User: How does a small helical protein grip a surface of strands and loops, where greasy side chains sit among charged ones and backbone groups are exposed to water? The target is a bacterial HTH MarR-type domain-containing protein.

Target sequence: MASTKIYDYIERIAELQRSDSRRCTAKYGLQPVQLEVLHYLSICNQFSDTAKALTEYLGQTKGSVSQTLKVLENKGYLNKVADLDDGRITHLQVTDSARQLLQKAIPSPQFNAASTMLSEQKNIQIESSLRELLQALLGANNMKTFGVCCSCRYNVHRGGSDYYCQLLKLPLHEKAVELICKEHQLPAE

Starting minibinder: NKEEERMLASTYQEAEFELWREYYEAAGNASPEEQKEIRKRYKEIAKALKERYYEELEKIRRRQ

Predicted complex (target, then binder):
Amino acid sequence: MASTKIYDYIERIAELQRSDSRRCTAKYGLQPVQLEVLHYLSICNQFSDTAKALTEYLGQTKGSVSQTLKVLENKGYLNKVADLDDGRITHLQVTDSARQLLQKAIPSPQFNAASTMLSEQKNIQIESSLRELLQALLGANNMKTFGVCCSCRYNVHRGGSDYYCQLLKLPLHEKAVELICKEHQLPAE
Amino acid sequence: NKEEERMLASTYQEAEFELWREYYEAAGNASPEEQKEIRKRYKEIAKALKERYYEELEKIRRRQ
Repeated sequence: MASTKIYDYIERIAELQRSDSRRCTAKYGLQPVQLEVLHYLSICNQFSDTAKALTEYLGQTKGSVSQTLKVLENKGYLNKVADLDDGRITHLQVTDSARQLLQKAIPSPQFNAASTMLSEQKNIQIESSLRELLQALLGANNMKTFGVCCSCRYNVHRGGSDYYCQLLKLPLHEKAVELICKEHQLPAE
Repeated sequence: NKEEERMLASTYQEAEFELWREYYEAAGNASPEEQKEIRKRYKEIAKALKERYYEELEKIRRRQ
């Protein structure tokens, strides 16, 4: 059955990535979840870079997330920056050291090697299929998508580099629409 | 006219977005002591930008 084979392939791929992640993070004194946090913060927009948004993304407890952030801050991999308008809001920002680490660790060298052996078209097909499956699984579990802004229900492309978010009622910079957002929702059908 | 107001609002929104991006980048690369001073400086710039927007908006509305 196709769904059983998909399930089995994903379990094997996840074990390979988990093993690879442990190998990579050992060099930097990190746990895999700590690397995942840094990655998320490096690709999320400025509305999604708070401890609350991160907690929702990871699906972990507030205490677990708080401890992870404390370790990463102590290691010099993230900084806390007060919001310009509302000082009660704290943004979590990866440091240059963290960005350099991420460039080497994600995707792993082994993953890049495997991906390079596939054609560009094959990689695009795999990405599309995995995105659709992920969205279906998130929906079945009533979880937020945290999808890329340019694919969001509320993103309006008004022409050229002019984008607008109907939810936040703000113009969006063209580079910001490439980032993931905690308020992302798929277009209605 | 309303087209002038819309263009002014769009220009202000772009300037505000770039100001906030500059602030977060500068503050994120700074020490805690420097972050306080950087935030104070950028708040003053943001205030001045908003005041200029309202001054220009008033001029447009008076011409109509």

Expert: It has to cover nonpolar surface while replacing the hydrogen bonds that displaced water supplied. Here, two binder helices meet the target's Val81 to Asp85 stretch, and the first also reaches target Pro171 and His173. All structures and changes in binding are computed, not measured. Each design is compared with the template, the best so far.

User: What does p.Arg21His/p.Arg39Lys do?

Expert: It brings a large predicted loss. In the template, binder Arg21 has no steady contact, while Arg39, on the second helix, lies against target Leu84 and hydrogen-bonds to the backbone of Asp83 and Leu84. Lysine may not reproduce those bonds, but no reliable complex emerges to show it.

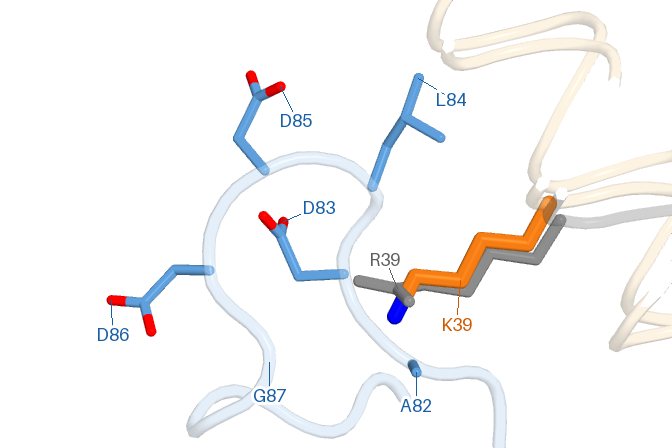
Binder p.Arg39Lys beside target Asp83 and Leu84, with the old side chain gray, the new one orange and target residues blue. The close-ups each come from a single predicted structure, whose polar contacts are dashed; the text counts only contacts that most of the models share.

User: And p.Phe17Gln/p.Arg21Leu?

Expert: Predicted binding is essentially unchanged, so the template stays. Binder Phe17, on the first helix, rests on target His173; glutamine only grazes Leu170, Pro171 and His173. Leu21, like the arginine, finds no lasting partner.

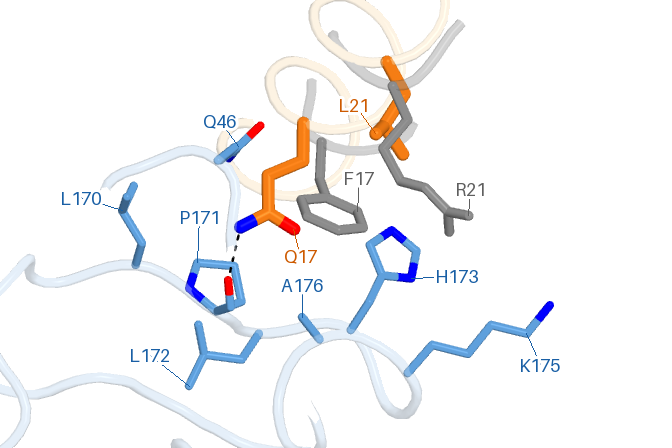
Binder p.Phe17Gln/p.Arg21Leu with target Leu170, Pro171 and His173.

User: What about p.Phe17Leu/p.Ala27Lys?

Expert: This ranks far lower, without a dependable binding geometry. Binder Ala27 sits against target Val81, where a long, charged lysine might fit badly, though the leucine could also contribute.

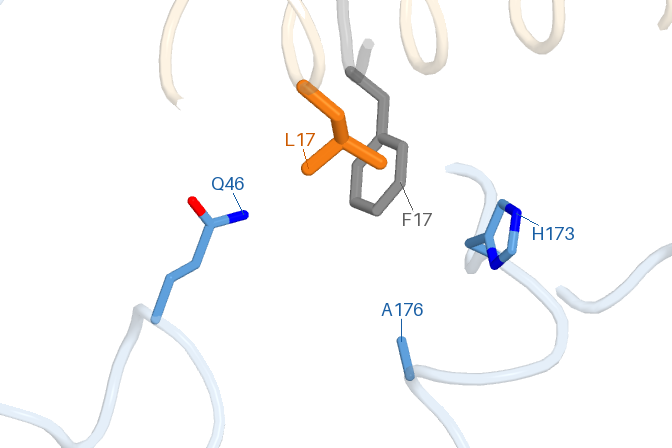
Binder p.Phe17Leu near target His173.

User: How does p.Phe17Ser/p.Arg39Leu fare?

Expert: It is a poorer predicted binder, and its placement is uncertain. Serine offers target His173 little surface, and leucine's side chain cannot donate arginine's hydrogen bonds. Either could matter.

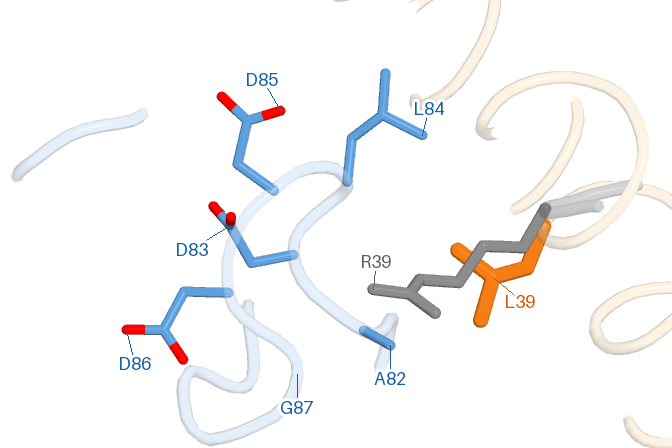
Binder p.Arg39Leu near target Asp83 and Leu84.

User: What happens with p.Glu14Tyr/p.Phe17Gln/p.Tyr23Asp?

Expert: The modelled interaction gets much weaker, with no trustworthy complex. Binder Glu14 only brushes target His173, but Tyr23 covers Val81 and Leu84 and hydrogen-bonds to the Ala82 backbone. Since Gln17 is tolerated in another design, a charged aspartate at this greasy patch is a plausible culprit.

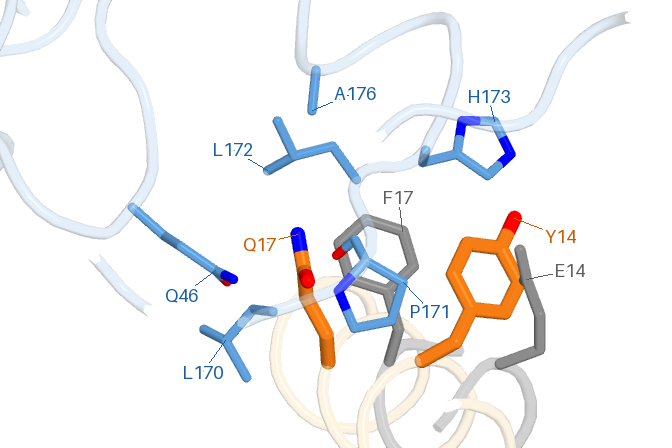
Binder p.Glu14Tyr/p.Phe17Gln near target Pro171 and His173.

User: And p.Glu18Phe/p.Tyr23Phe/p.Arg39Gln?

Expert: That gives a predicted loss. Binder Glu18 hardly meets target His173, whereas the other mutations remove a hydroxyl and a guanidinium from residues that bond to target backbone. With the pose unresolved, their role remains an inference.

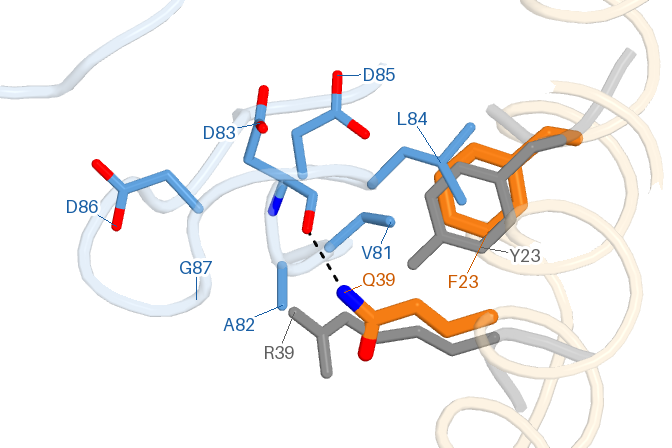
Binder p.Tyr23Phe/p.Arg39Gln beside target Val81 to Leu84.

User: What comes of p.Thr11Ser/p.Lys43Arg?

Expert: It is predicted to bind more tightly and becomes the template. Binder position 11 makes no steady contact either way. On the second helix, Lys43 simply leans on target Leu84; arginine keeps that contact and hydrogen-bonds to the Leu84 and Asp85 backbone. Its extra donors probably help, though the mutations are not separated. Binder Tyr24 also gains target Gln93, and Trp20 trades Asp85 for Gln46.

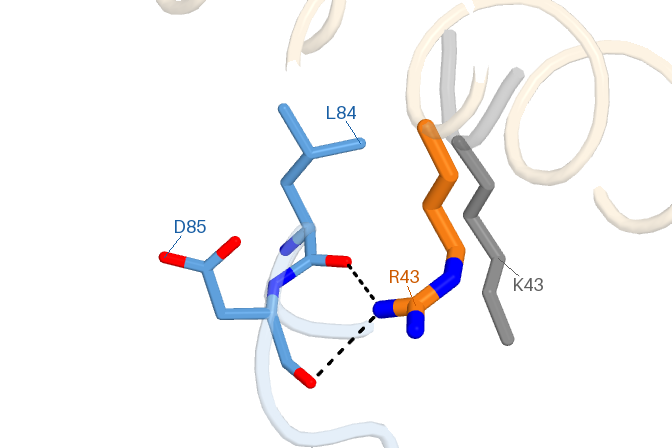
Binder p.Lys43Arg with target Leu84 and Asp85.

User: How about p.Arg6Gly/p.Tyr23Met?

Expert: The predicted loss is large, and no convincing arrangement appears. Binder Arg6 only skims target Arg158, but glycine could loosen the first helix. Methionine lacks the ring and hydroxyl that Tyr23 presents to target Val81, Ala82 and Leu84.

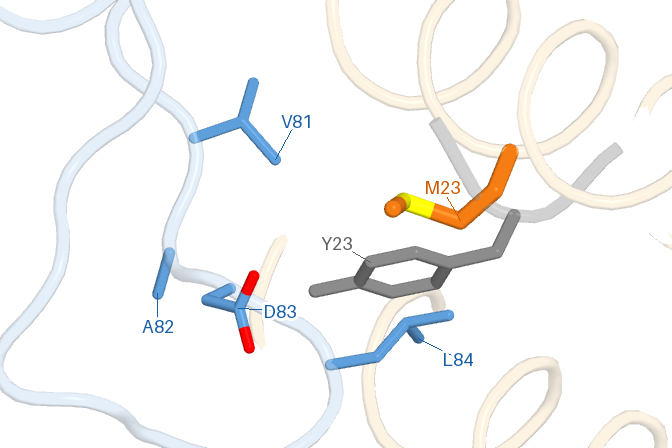
Binder p.Tyr23Met near target Val81, Ala82 and Leu84.

User: What does p.Gln13Asn do?

Expert: It ranks about level, leaving the template in place. Both amides rest against target Pro171, so shortening this first-helix side chain seems to cost little.

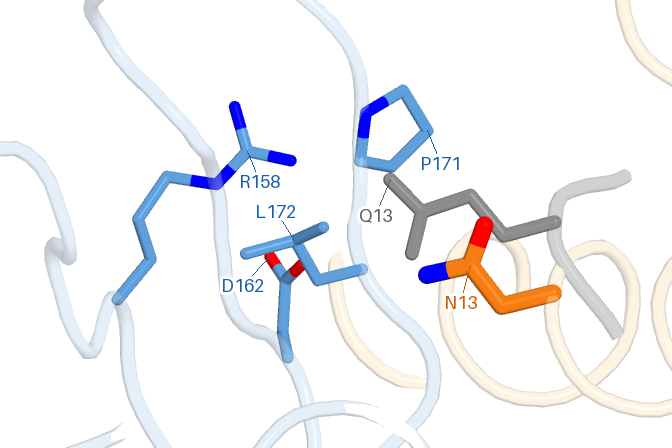
Binder p.Gln13Asn beside target Pro171.

User: And p.Gln13Tyr/p.Tyr24Asn/p.Arg43His?

Expert: This is a far poorer predicted binder, with no settled pose. Binder Tyr24 spans target Val81, His91 and Gln93 and hydrogen-bonds to Asp83 and His91. Asparagine may be too small for that, histidine may miss Arg43's backbone partners, and Tyr13 could crowd target Pro171.

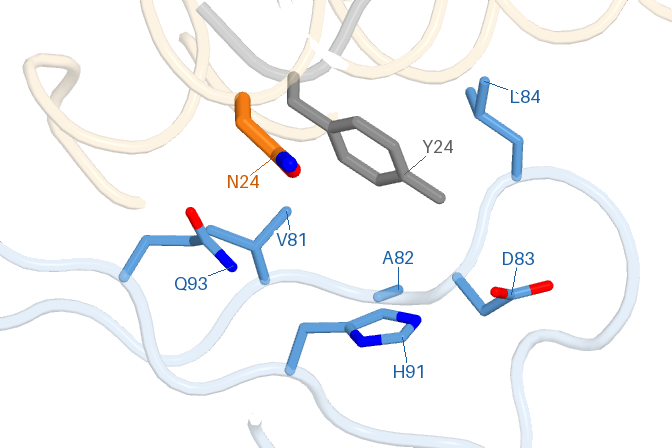
Binder p.Tyr24Asn near target Val81, Asp83, His91 and Gln93.

User: What about p.Trp20Arg?

Expert: The modelled interaction gets stronger, and the mutation is carried forward. Binder Trp20, on the first helix, lies against target Gln46 and Leu84. Arginine gives up Gln46, keeps Leu84 and forms a salt bridge with Asp85. A hydrocarbon stem with a positive tip apparently suits this pairing of leucine and aspartate.

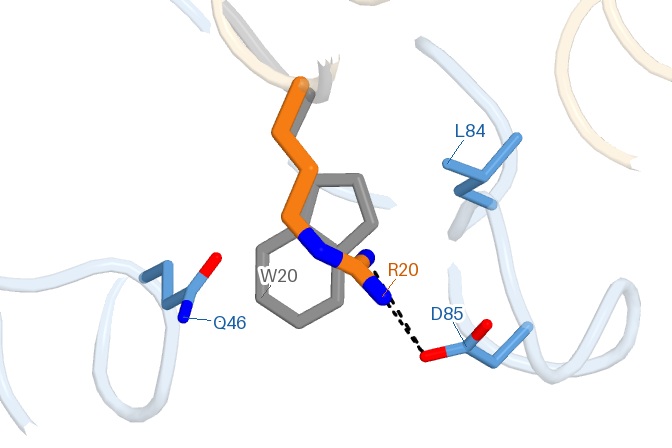
Binder p.Trp20Arg with target Gln46, Leu84 and Asp85.

User: How does p.Ala9Arg fare?

Expert: Predicted binding holds steady, so it is not kept. Binder Ala9 has no regular partner; arginine forms a salt bridge with target Asp162 but approaches the like-charged Arg158. Those effects may cancel, and binder Arg39 also loses a bond to the target's Asp85 backbone.

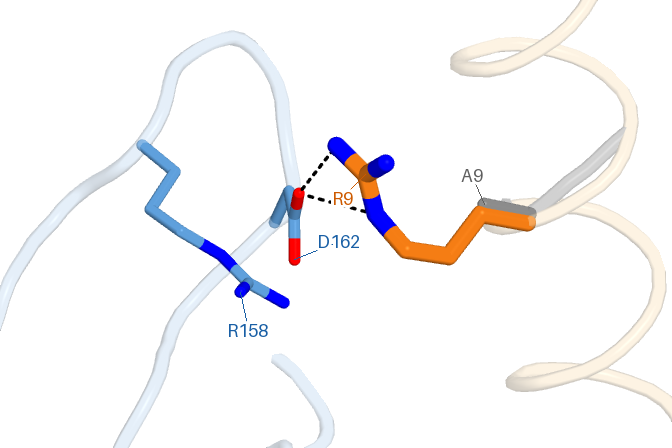
Binder p.Ala9Arg near target Arg158 and Asp162.

User: And p.Phe17Tyr?

Expert: It ranks much the same, and the template stands. The ring stays on target His173 and now touches Lys175 too, with no evident benefit.

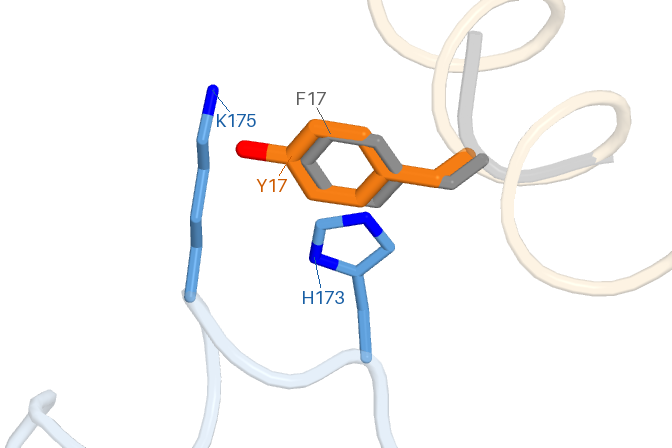
Binder p.Phe17Tyr with target His173 and Lys175.

User: What happens with p.Arg20Ser/p.Tyr23Phe/p.Arg43Met?

Expert: It is predicted to bind much more weakly. Ser20 loses target Leu84 and the Asp85 salt bridge. Phe23 still covers Val81 and Leu84 but drops the Ala82 hydrogen bond, and Met43 gives up its backbone bonds, only grazing Leu84. Together, these results suggest that greasy contact cannot replace the polar network.

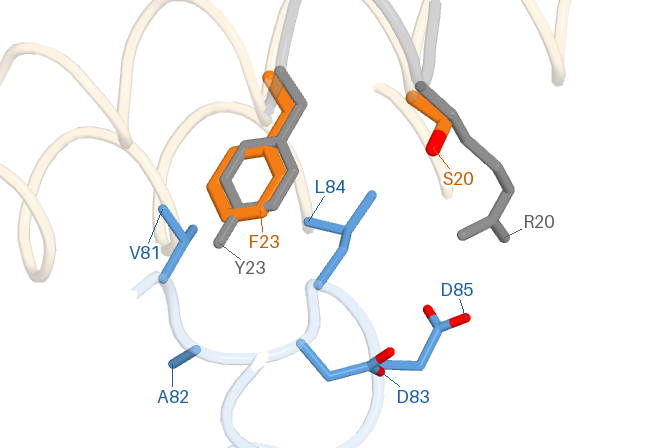
Binder p.Arg20Ser/p.Tyr23Phe beside target Val81 to Asp85.

User: How about p.Ser10Ala/p.Arg39Lys?

Expert: This design ranks far lower. Ala10 loses only a faint contact with target Ser161. Lys39 still lies against Leu84, but arginine's bonds to the Asp83, Leu84 and Asp85 backbone vanish. That is the likelier cause, implying that positive charge alone is insufficient.

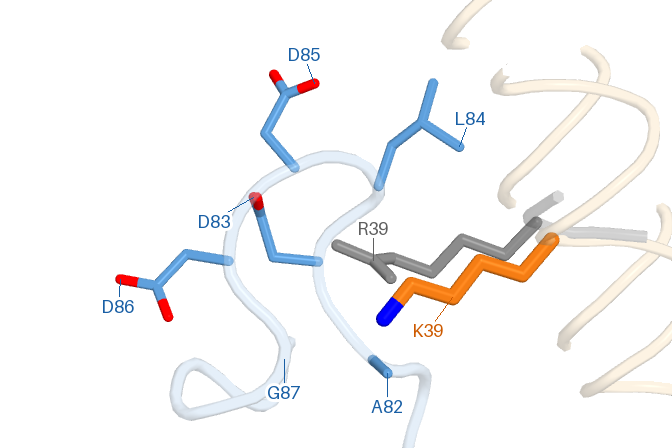
Binder p.Arg39Lys beside target Asp83, Leu84 and Asp85.

User: What does p.Ala9Arg/p.Ser10Leu/p.Phe17Tyr do?

Expert: It yields a predicted gain and becomes the template. Arg9 again pairs with target Asp162 near Arg158, Tyr17 stays on His173, and Leu10 rests against Asp162, where serine only brushed Ser161. Binder Arg6 now bonds to target Asp162 and the Gly159 backbone, although Arg39 loses its Asp85 bond. Arg9 and Tyr17 are each neutral alone, which points to Leu10 or to the combination.

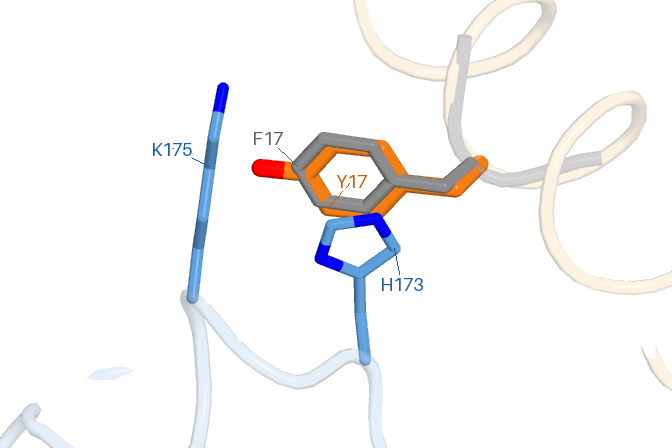
Binder p.Phe17Tyr near target His173 and Lys175.

User: And p.Tyr24Leu/p.Tyr42Phe?

Expert: The modelled interaction weakens. Leu24 keeps target His91 and Gln93 but loses contact with Val81 and Asp83, along with hydrogen bonds to Asp83 and the Leu84 backbone. Binder position 42 only skims Leu84 with either ring, so losing Tyr24 probably matters more. Binder Glu25 also nears the like-charged target Asp96.

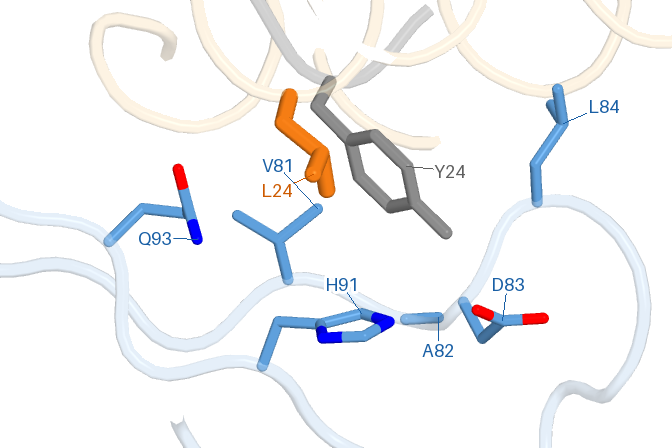
Binder p.Tyr24Leu with target Val81, Asp83, His91 and Gln93.

User: What about p.Tyr17Asn?

Expert: It is a poorer predicted binder. Asparagine scarcely reaches target His173, binder Glu14 loses its hydrogen bond there, and Arg6 lets go of Gly159 and Asp162, while bonds form to the target's Lys80 and Asp85 backbone. The binder may shift. Glutamine is tolerated here in an earlier template, so a missing ring does not fully explain the loss.

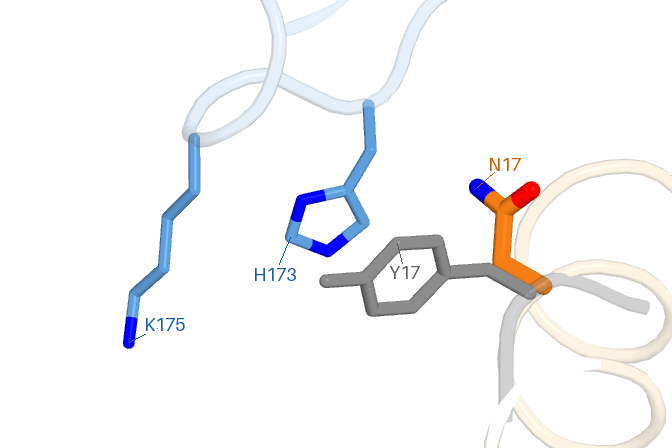
Binder p.Tyr17Asn near target His173 and Lys175.

User: Which design is best overall?

Expert: The one carrying p.Ala9Arg/p.Ser10Leu/p.Thr11Ser/p.Phe17Tyr/p.Trp20Arg/p.Lys43Arg. It ranks far above the start, with a confidently modelled interface.

Final sequence: NKEEERMLRLSYQEAEYELRREYYEAAGNASPEEQKEIRKRYREIAKALKERYYEELEKIRRRQ

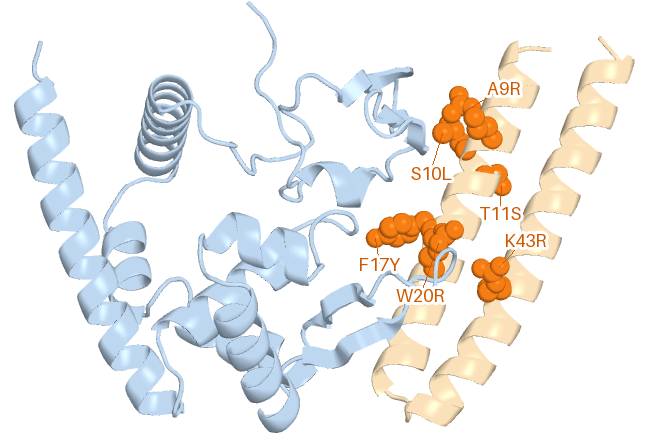
The whole final complex, with the target pale blue, the binder pale orange and side chains that differ from the start as orange spheres.

User: So what does this target want from a binder?

Expert: The predictions favor surrounding target Leu84 with side chains that combine nonpolar surface and hydrogen-bond donors. That means arginines at binder positions 39 and 43 for the loop backbone, arginine at 20 for target Asp85, and tyrosines at 23 and 24 to cover Val81 and bond to Ala82 and Asp83.

At the second patch, they favor binder Arg6, Arg9 and Leu10 together around target Asp162, either amide at 13 against Pro171, and phenylalanine or tyrosine at 17 against His173.

They argue against asparagine at 17 and against stripping donors from the Leu84 cluster, even by swapping arginine for lysine or tyrosine for phenylalanine, and perhaps against lysine at 27. Apart from the asparagine, those warnings rest on designs with several mutations, so they are less certain individually.